The target is a DUF960 domain-containing protein from Sporomusaceae.

Target sequence: MFTSKWYATRGIATEVGLDIQLTLWSMIDKRKKIGIEVDYLQVFELSINSKDGISVQKVIHRQECPPAIATYFLPIIETPIEMTIWAMDSEEYCMMLLPEEY

Starting nanobody (VHH), numbered sequentially: QLQLVESGGGLVQAGGSLRLSCTASGFTGVSGWFRQGPGKEREFVASISSDGGYTNYADSVKGRFTISRDNAKNTLYLQMNSLKSEDTAVYYCAADDGPVFLLPFEPILWDYWGKGTRVTVSS

Predicted structure:
């Protein structure tokens, strides 16, 4: 799972900075490293966590089978965004996309 | 093999203060504090980035606890002020070798753990 070449849709390329894209891919690798079987669909819920006028990118990384959830704060991201992003494994390639692009 | 050793736990009156320390052979990534209260699961308390520039706190401790690190001494600190009875727990130091720009939340995401230090807050 998620061993093939990685691609991004037009929506991802225009809406999501490369810094965020690479970070989301690294979360899948972390899930593999800790020994959790990765599902073909990885879901990322991006939100903004605000504190004293300082905004930090929050990401909730979820999958259904087996159920798994990981929460990350990404202080290096200068421009946090709010959206849902998917990564899907199709055996021959992996794709990062917006849910509406499916 | 990273070894983490906590110290500074003890008995303290409600409203009091306590400072926990955690020493390691080296902190290269993100560091944090977790706690486990009686009959509860281990929960996030605070985390700090490798350079000390970013911190995150559980809502229950915001404004009362301060995490800091001294990389020259390989030491992580937790200053606990305005302590409450619900702060009674075993406090664990944790470290992660993952990318330095990720601050993980859930315990399963952390690679290294200390043995813990007990904090008891009496009324």
């Amino acid at each position: 799972m998620f061993t093939s070449k990685w691609y991004a849709t037009r929506g991802i390329a225009t809406e999501v900075g490369l810094d965020i894209q690479l970070t989301l891919w690294s979360m899948i690798d972390k899930r593999k490293k800790i020994g959790i079987e990765v599902d073909y669909l990885q879901v990322f819920e991006l939100s903004i966590n605000s504190k004293d006028g300082i905004s930090v990118q929050k990401v909730i990384h979820r999958q259904e089978c087996p159920p798994a959830i990981a929460t990350y704060f990404l202080p290096i991201i200068e421009t946090p965004i709010e959206m849902t992003i998917w990564a899907m494994d199709s055996e021959e390639y992996c794709m990062m996309l917006l849910p509406e692009e499916y | 093999q990273l070894q983490l050793v906590e110290s500074g736990g003890g008995l303290v009156q409600a409203g009091g203060s306590l400072r926990l320390s955690c020493t390691a052979s080296g902190f290269t990534g993100v560091s944090g504090w977790f706690r486990q209260g009686p009959g509860k699961e281990r929960e996030f308390v605070a985390s700090i980035s490798s350079d000390g520039g970013y911190t995150n706190y559980a809502d229950s401790v915001k404004g009362r606890f301060t995490i800091s690190r001294d990389n020259a001494k390989n030491t992580l600190y937790l200053q606990m002020n305005s302590l409450k009875s619900e702060d009674t727990a075993v406090y664990y130091c944790a470290a992660d070798d993952g990318p330095v720009f990720l601050l993980p939340f859930e315990p399963i995401l952390w690679d290294y753990w200390g043995k813990g230090t007990r904090v008891t807050v009496s009324s």

All structures and binding outcomes here are predictions, with no experimental measurements behind them.

## Trial 1: Pro104Glu

Pro104Glu, in the binder's CDR3 loop, greatly reduces predicted binding relative to the starting design, which serves as the reference. The proline rests against Tyr72 on a target strand, whereas the glutamate variant cannot be placed reliably on the target. Proline restricts the backbone and offers a nonpolar ring, so a flexible, charged replacement may cost both loop shape and packing.

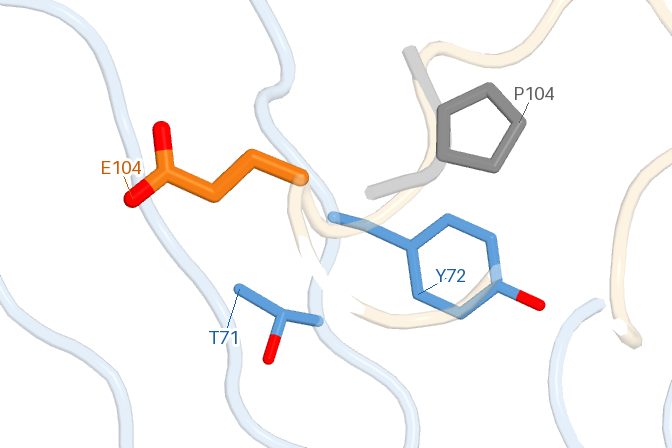
Pro104Glu laid onto the reference pose, with the old side chain gray, the new one orange, and target Thr71 and Tyr72 blue. Only one of the repeated predictions is pictured each time, with dashes for its possible hydrogen bonds; the discussion ignores those that don't recur across predictions.

## Trial 2: Leu109Pro

Further along CDR3, Leu109Pro is predicted to be strongly deleterious. The leucine side chain lies against target Ala70 and Tyr72, while its backbone forms a hydrogen bond with Lys30 on a target helix. With proline, no dependable binding mode emerges. Its ring probably cannot cover the same surface and may bend the backbone away from the lysine.

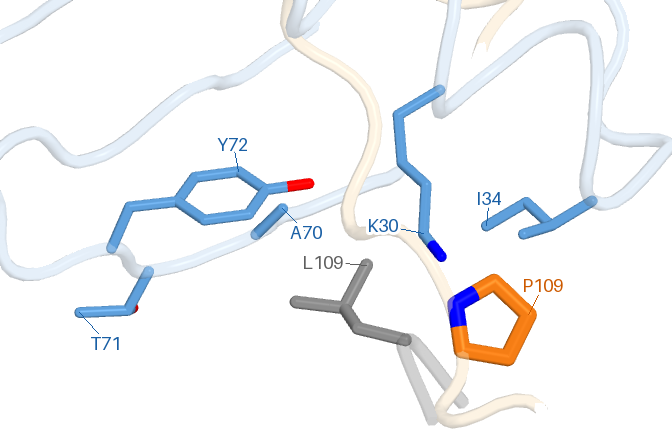
Leu109Pro superimposed on the reference pose, near target Lys30, Ala70 and Tyr72.

## Trial 3: Phe101Ile

Predicted binding is sharply reduced by Phe101Ile. In the reference, this CDR3 phenylalanine touches target Thr23 on a helix and Ile76 in a loop. Isoleucine is also hydrophobic, yet the variant's placement is uncertain. Branching close to the backbone may suit this part of the loop poorly, though the contacts do not establish a cause.

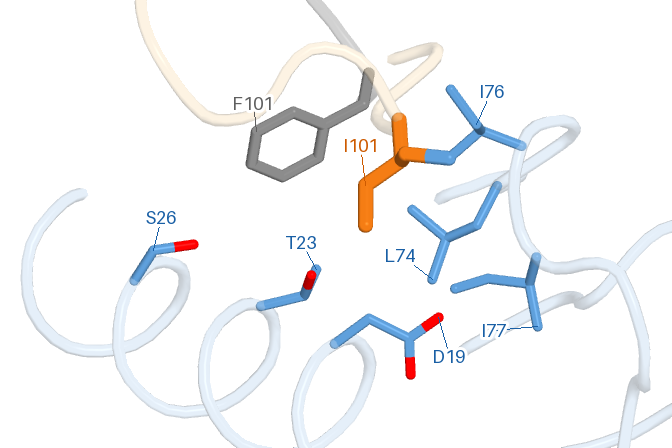
Phe101Ile with surrounding target residues, including Thr23, Leu74 and Ile76.

## Trial 4: Leu103Phe

Leu103Phe reduces predicted binding. Binder Leu103 pairs with target Phe73 through a hydrogen bond between their backbones and packs against Phe73 and Pro75. The variant has no well-defined docked position. Phenylalanine can make the same backbone bond in principle, so the likelier problem is a ring too bulky to fit beside the target strand.

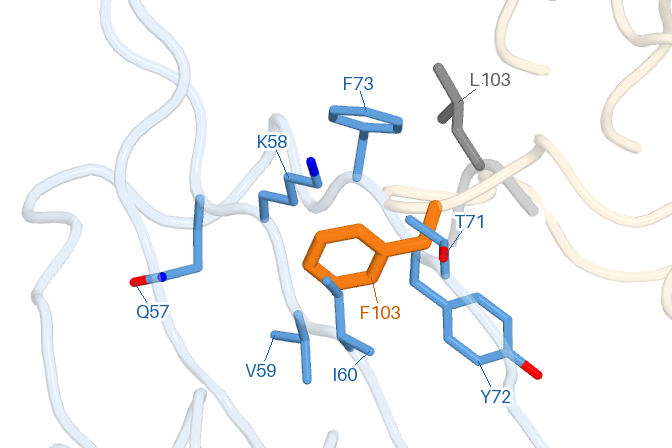
Leu103Phe overlaid on the reference pose, with target Gln57 to Ile60 and Thr71 to Phe73.

## Trial 5: Leu109Val

With Leu109Val, predicted binding is greatly reduced. The modelled complex is too uncertain to show whether the packing against target Ala70 and Tyr72, or the backbone bond to Lys30, survives. Valine and proline are both nonpolar but reach less far than leucine, which suggests that length and shape matter here.

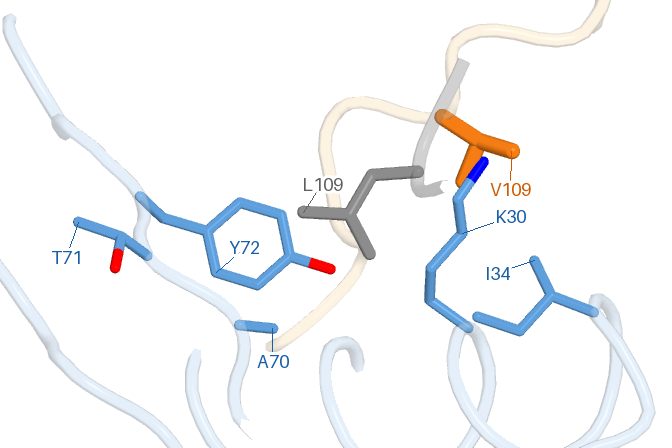
Leu109Val placed on the reference pose, beside target Lys30, Ala70 and Tyr72.

## Trial 6: Phe101Asn

The mutation Phe101Asn is predicted to be highly deleterious. A small polar amide replaces the ring that meets target Thr23 and Ile76, and no convincing complex results. The amide may lack hydrogen-bond partners in these partly nonpolar surroundings, or it may change the loop's preferred shape. Neither possibility shows that the ring itself is required.

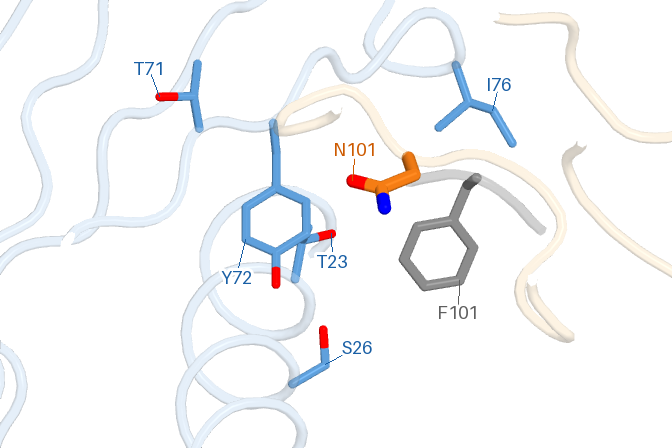
Phe101Asn laid onto the reference pose, near target Thr23, Ser26 and Ile76.

## Trial 7: Glu106Asp

Glu106Asp keeps the negative charge and strongly reduces predicted binding. The binder's glutamate lies along target Ala70 and Thr71 and forms hydrogen bonds with Thr71, including its backbone. The aspartate variant gives no trustworthy arrangement. Being one methylene shorter, it probably cannot bring its carboxylate to the same partners without pulling the loop out of position.

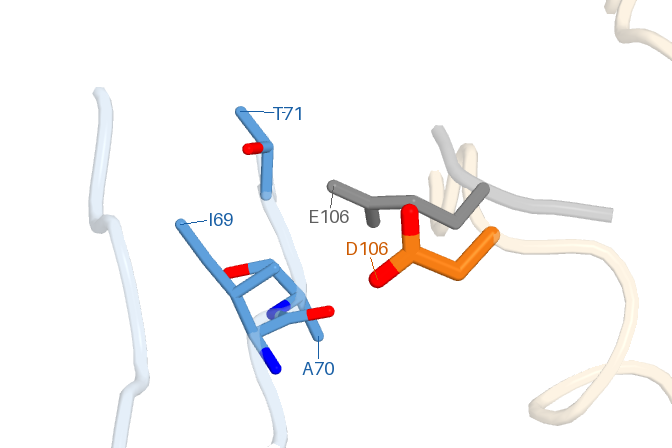
Glu106Asp next to target Ile69, Ala70 and Thr71.

## Trial 8: Asp96Ser

Near the base of CDR3, Asp96Ser causes a large reduction in predicted binding. The aspartate forms a salt bridge with target Lys30, a residue also engaged by binder Asp111 and the backbone of binder Leu109. Neutral serine cannot supply that charge pairing, and the variant's orientation is unresolved. The bridge appears to help anchor the loop to the helix.

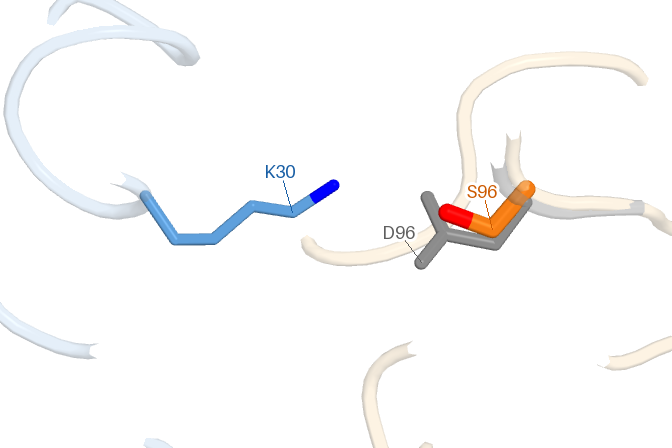
Asp96Ser superimposed on the reference pose, with target Lys30.

## Trial 9: Phe105Tyr

Predicted binding is greatly improved by Phe105Tyr. Both aromatic residues pack against target Thr71 and share a main-chain hydrogen bond with it. Elsewhere, binder Ile108 gains contact with target Ile34, and binder Phe101 loses contact with target Thr23.

The added hydroxyl may suit a partly exposed site or subtly shift the loop, but the unchanged local contacts do not explain so large a gain. This variant becomes the reference.

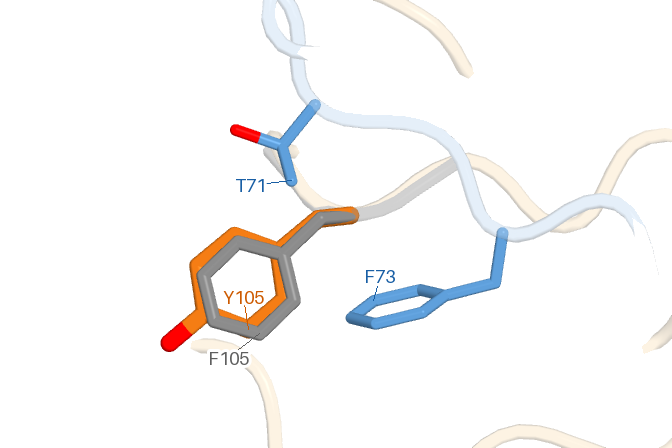
Phe105Tyr beside target Thr71 and Phe73.

## Trial 10: Phe101Gly

Phe101Gly is predicted to be beneficial. The phenylalanine in the reference leans on target Ile76, while glycine only grazes the stretch from Phe73 to Ile76. The neighbouring binder residue, Leu102, gains packing against target Met27.

Glycine's backbone freedom may let the loop settle in a way that isoleucine and asparagine do not, although those mutations were made without Tyr105. The reference now carries Gly101 and Tyr105.

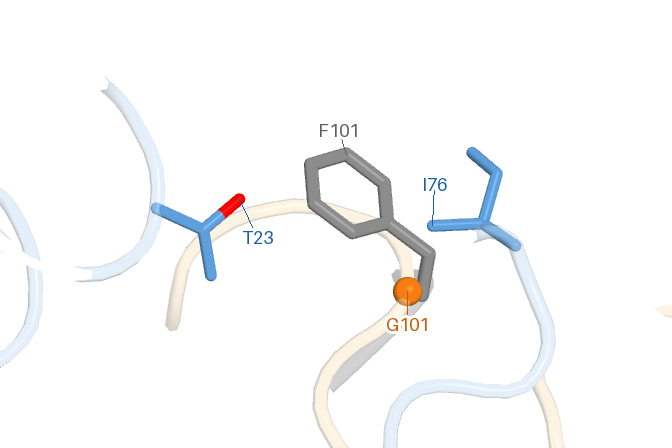
Phe101Gly with target Thr23 and Ile76.

## Trial 11: Glu106Trp

Against the updated reference, Glu106Trp severely reduces predicted binding. Glutamate still packs against target Ala70 and Thr71 and hydrogen-bonds to the latter, but the tryptophan variant finds no clear seat. A large indole cannot accept hydrogen bonds as a carboxylate does, and it may also crowd the strand.

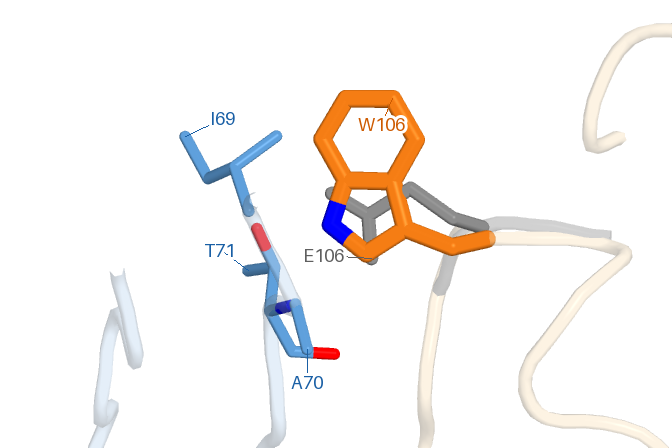
Glu106Trp overlaid on the reference pose, alongside target Ile69, Ala70 and Thr71.

## Trial 12: Leu109Pro

Leu109Pro, now made alongside Gly101 and Tyr105, is again predicted to be strongly deleterious. The reference leucine retains its packing against target Ala70 and Tyr72 and its backbone bond to Lys30, and proline again leaves the complex ill-defined. The gains elsewhere in CDR3 do not seem to relax the requirements at this position.

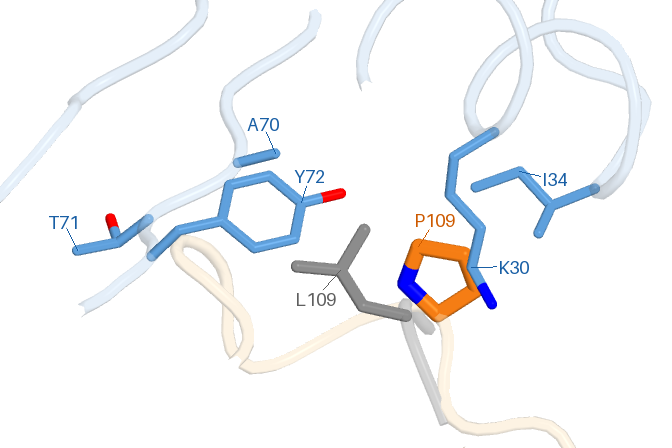
Leu109Pro placed on the current reference pose, near target Lys30, Ile34, Ala70 and Tyr72.

## Trial 13: Leu102Pro

Leu102Pro leaves predicted binding much reduced. This binder leucine reaches across target Thr23 and Met27 on the helix, Tyr72 on the strand and Leu74 just beyond it. No reliable pose is obtained with proline. It probably leaves this largely hydrophobic patch underfilled and may distort the backbone next to binder Leu103, which pairs with the strand.

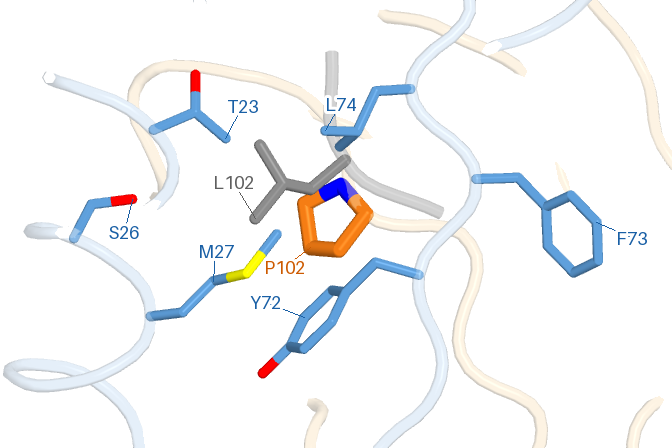
Leu102Pro among target residues including Thr23, Met27, Tyr72 and Leu74.

## Trial 14: Glu106Leu

A large reduction in predicted binding follows Glu106Leu. Leucine could offer nonpolar contact to target Ala70 and Thr71, but its side chain cannot reproduce glutamate's hydrogen bonding, and the variant's position is uncertain. Together with the aspartate and tryptophan results, this suggests a need for a hydrogen-bond acceptor at glutamate's reach.

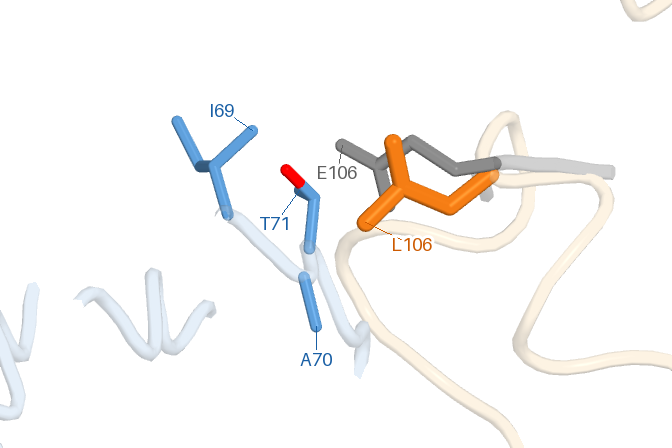
Glu106Leu laid onto the reference pose, with target Ile69, Ala70 and Thr71.

## Trial 15: Leu103Val

Leu103Val is predicted to be roughly neutral. Valine preserves the backbone hydrogen bond to target Phe73 and the packing against Phe73 and Pro75, while binder Tyr54 gains contact with Phe73. Set against the earlier phenylalanine result, this position seems to accept a smaller aliphatic side chain more readily than a larger aromatic one. The reference keeps Leu103.

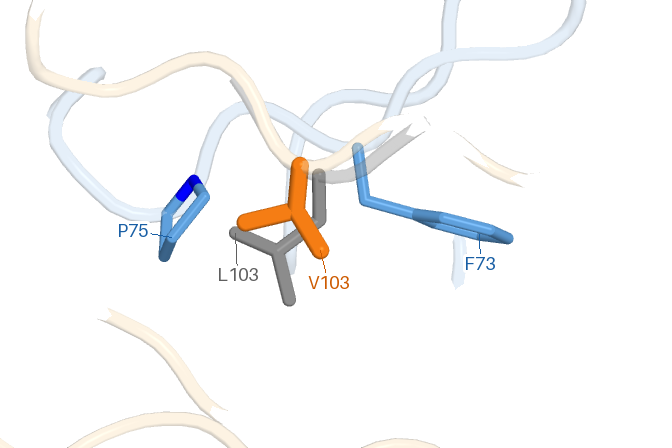
Leu103Val beside target Phe73 and Pro75.

## Trial 16: Val100Phe

With Val100Phe, predicted binding is improved. This CDR3 valine makes no persistent contact with the target, whereas phenylalanine reaches target Leu22, Thr23 and Ser26. The larger ring probably helps by covering helix surface that valine is too short to reach. Phe100 joins Gly101 and Tyr105 in the reference.

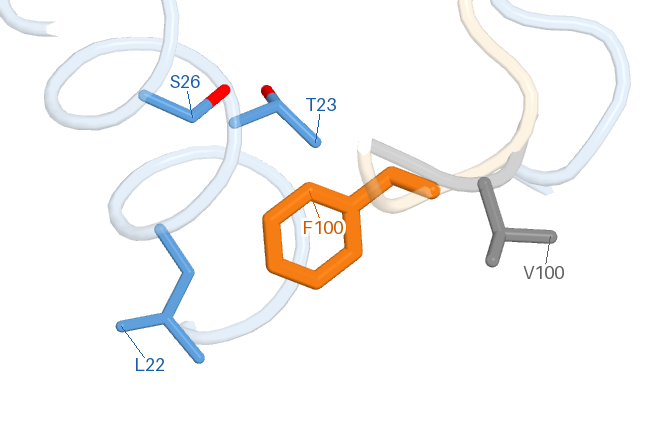
Val100Phe with target Leu22, Thr23 and Ser26.

## Trial 17: Pro104Asn

Pro104Asn is predicted to be severely deleterious. Proline still sits against target Tyr72 in the reference, and the asparagine variant cannot be positioned with confidence. Since a neutral amide fares poorly just as glutamate does, charge alone is an unlikely explanation. Loss of the ring's packing or backbone restraint fits both results.

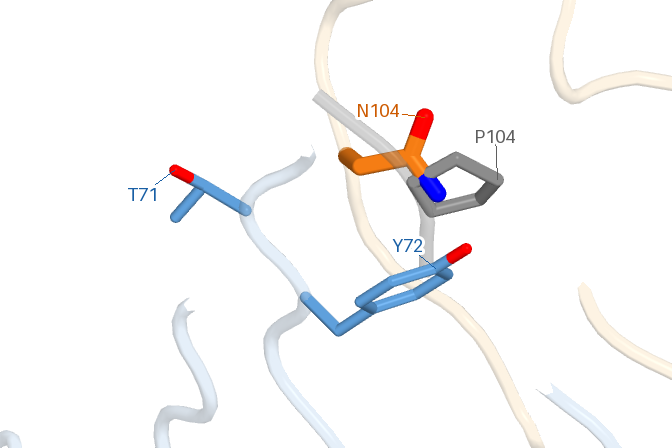
Pro104Asn next to target Thr71 and Tyr72.

## Trial 18: Tyr54Phe

In CDR2, Tyr54Phe leaves predicted binding essentially unchanged. Either ring contacts target Val56, Phe73 and Pro75, so the hydroxyl appears to contribute little. Binder Leu109 also picks up packing against target Lys30, without a clear overall benefit. The reference retains Tyr54.

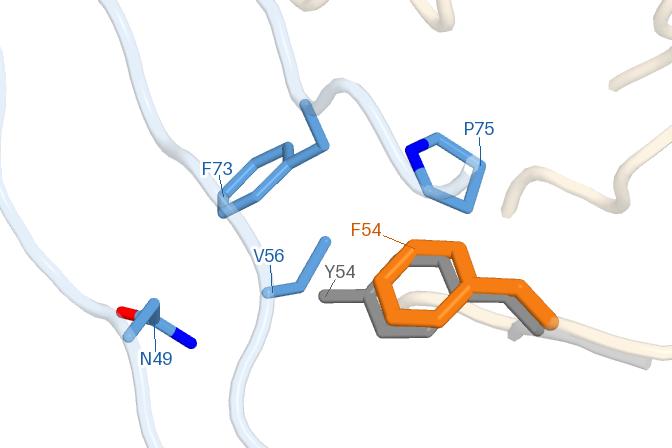
Tyr54Phe with target Asn49, Val56, Phe73 and Pro75.

## Final design

The best design in the series is the reference from trial 16, carrying Val100Phe, Phe101Gly and Phe105Tyr. Its predicted binding is greatly improved over the start, and its interface is modelled with confidence.

Final sequence: QLQLVESGGGLVQAGGSLRLSCTASGFTGVSGWFRQGPGKEREFVASISSDGGYTNYADSVKGRFTISRDNAKNTLYLQMNSLKSEDTAVYYCAADDGPFGLLPYEPILWDYWGKGTRVTVSS

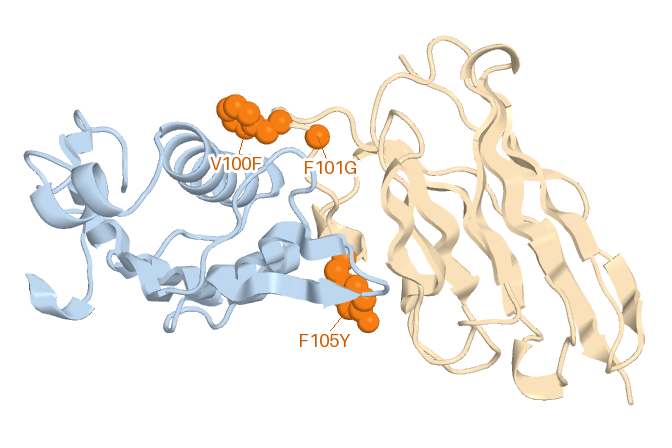
The whole final complex, with the target pale blue, the binder pale orange and the side chains that differ from the start as orange spheres.

## What the predictions favor

The predictions favor a CDR3 that runs along the target's strand from Ala70 to Phe73 while also reaching the adjacent helix. The backbones of binder positions 103 and 105 pair with target Phe73 and Thr71, respectively. Leucine or valine suits 103, and tyrosine is preferred to phenylalanine at 105. Binder Pro104 supplies a rigid ring against target Tyr72, and binder Glu106 appears to have the length and polarity needed to bond with target Thr71.

Around this pairing, the favored binder has leucines at 102 and 109 for hydrophobic packing, an aromatic ring at 100 against the helix, and glycine at 101. Tyrosine and phenylalanine serve about equally at 54. An acidic residue at 96 is favored opposite target Lys30. Binder Asp111 also forms salt bridges with target Lys30 and Lys33, though no mutation tests its contribution.

The changes to avoid for predicted binding are proline at 102 or 109, valine at 109, isoleucine or asparagine at 101, phenylalanine at 103, polar replacements for Pro104, loss of the charge at 96, and a shorter or hydrophobic residue at 106. Even conservative swaps such as Glu106Asp and Leu109Val are predicted to be very costly, so side-chain reach and shape deserve as much attention as chemical class.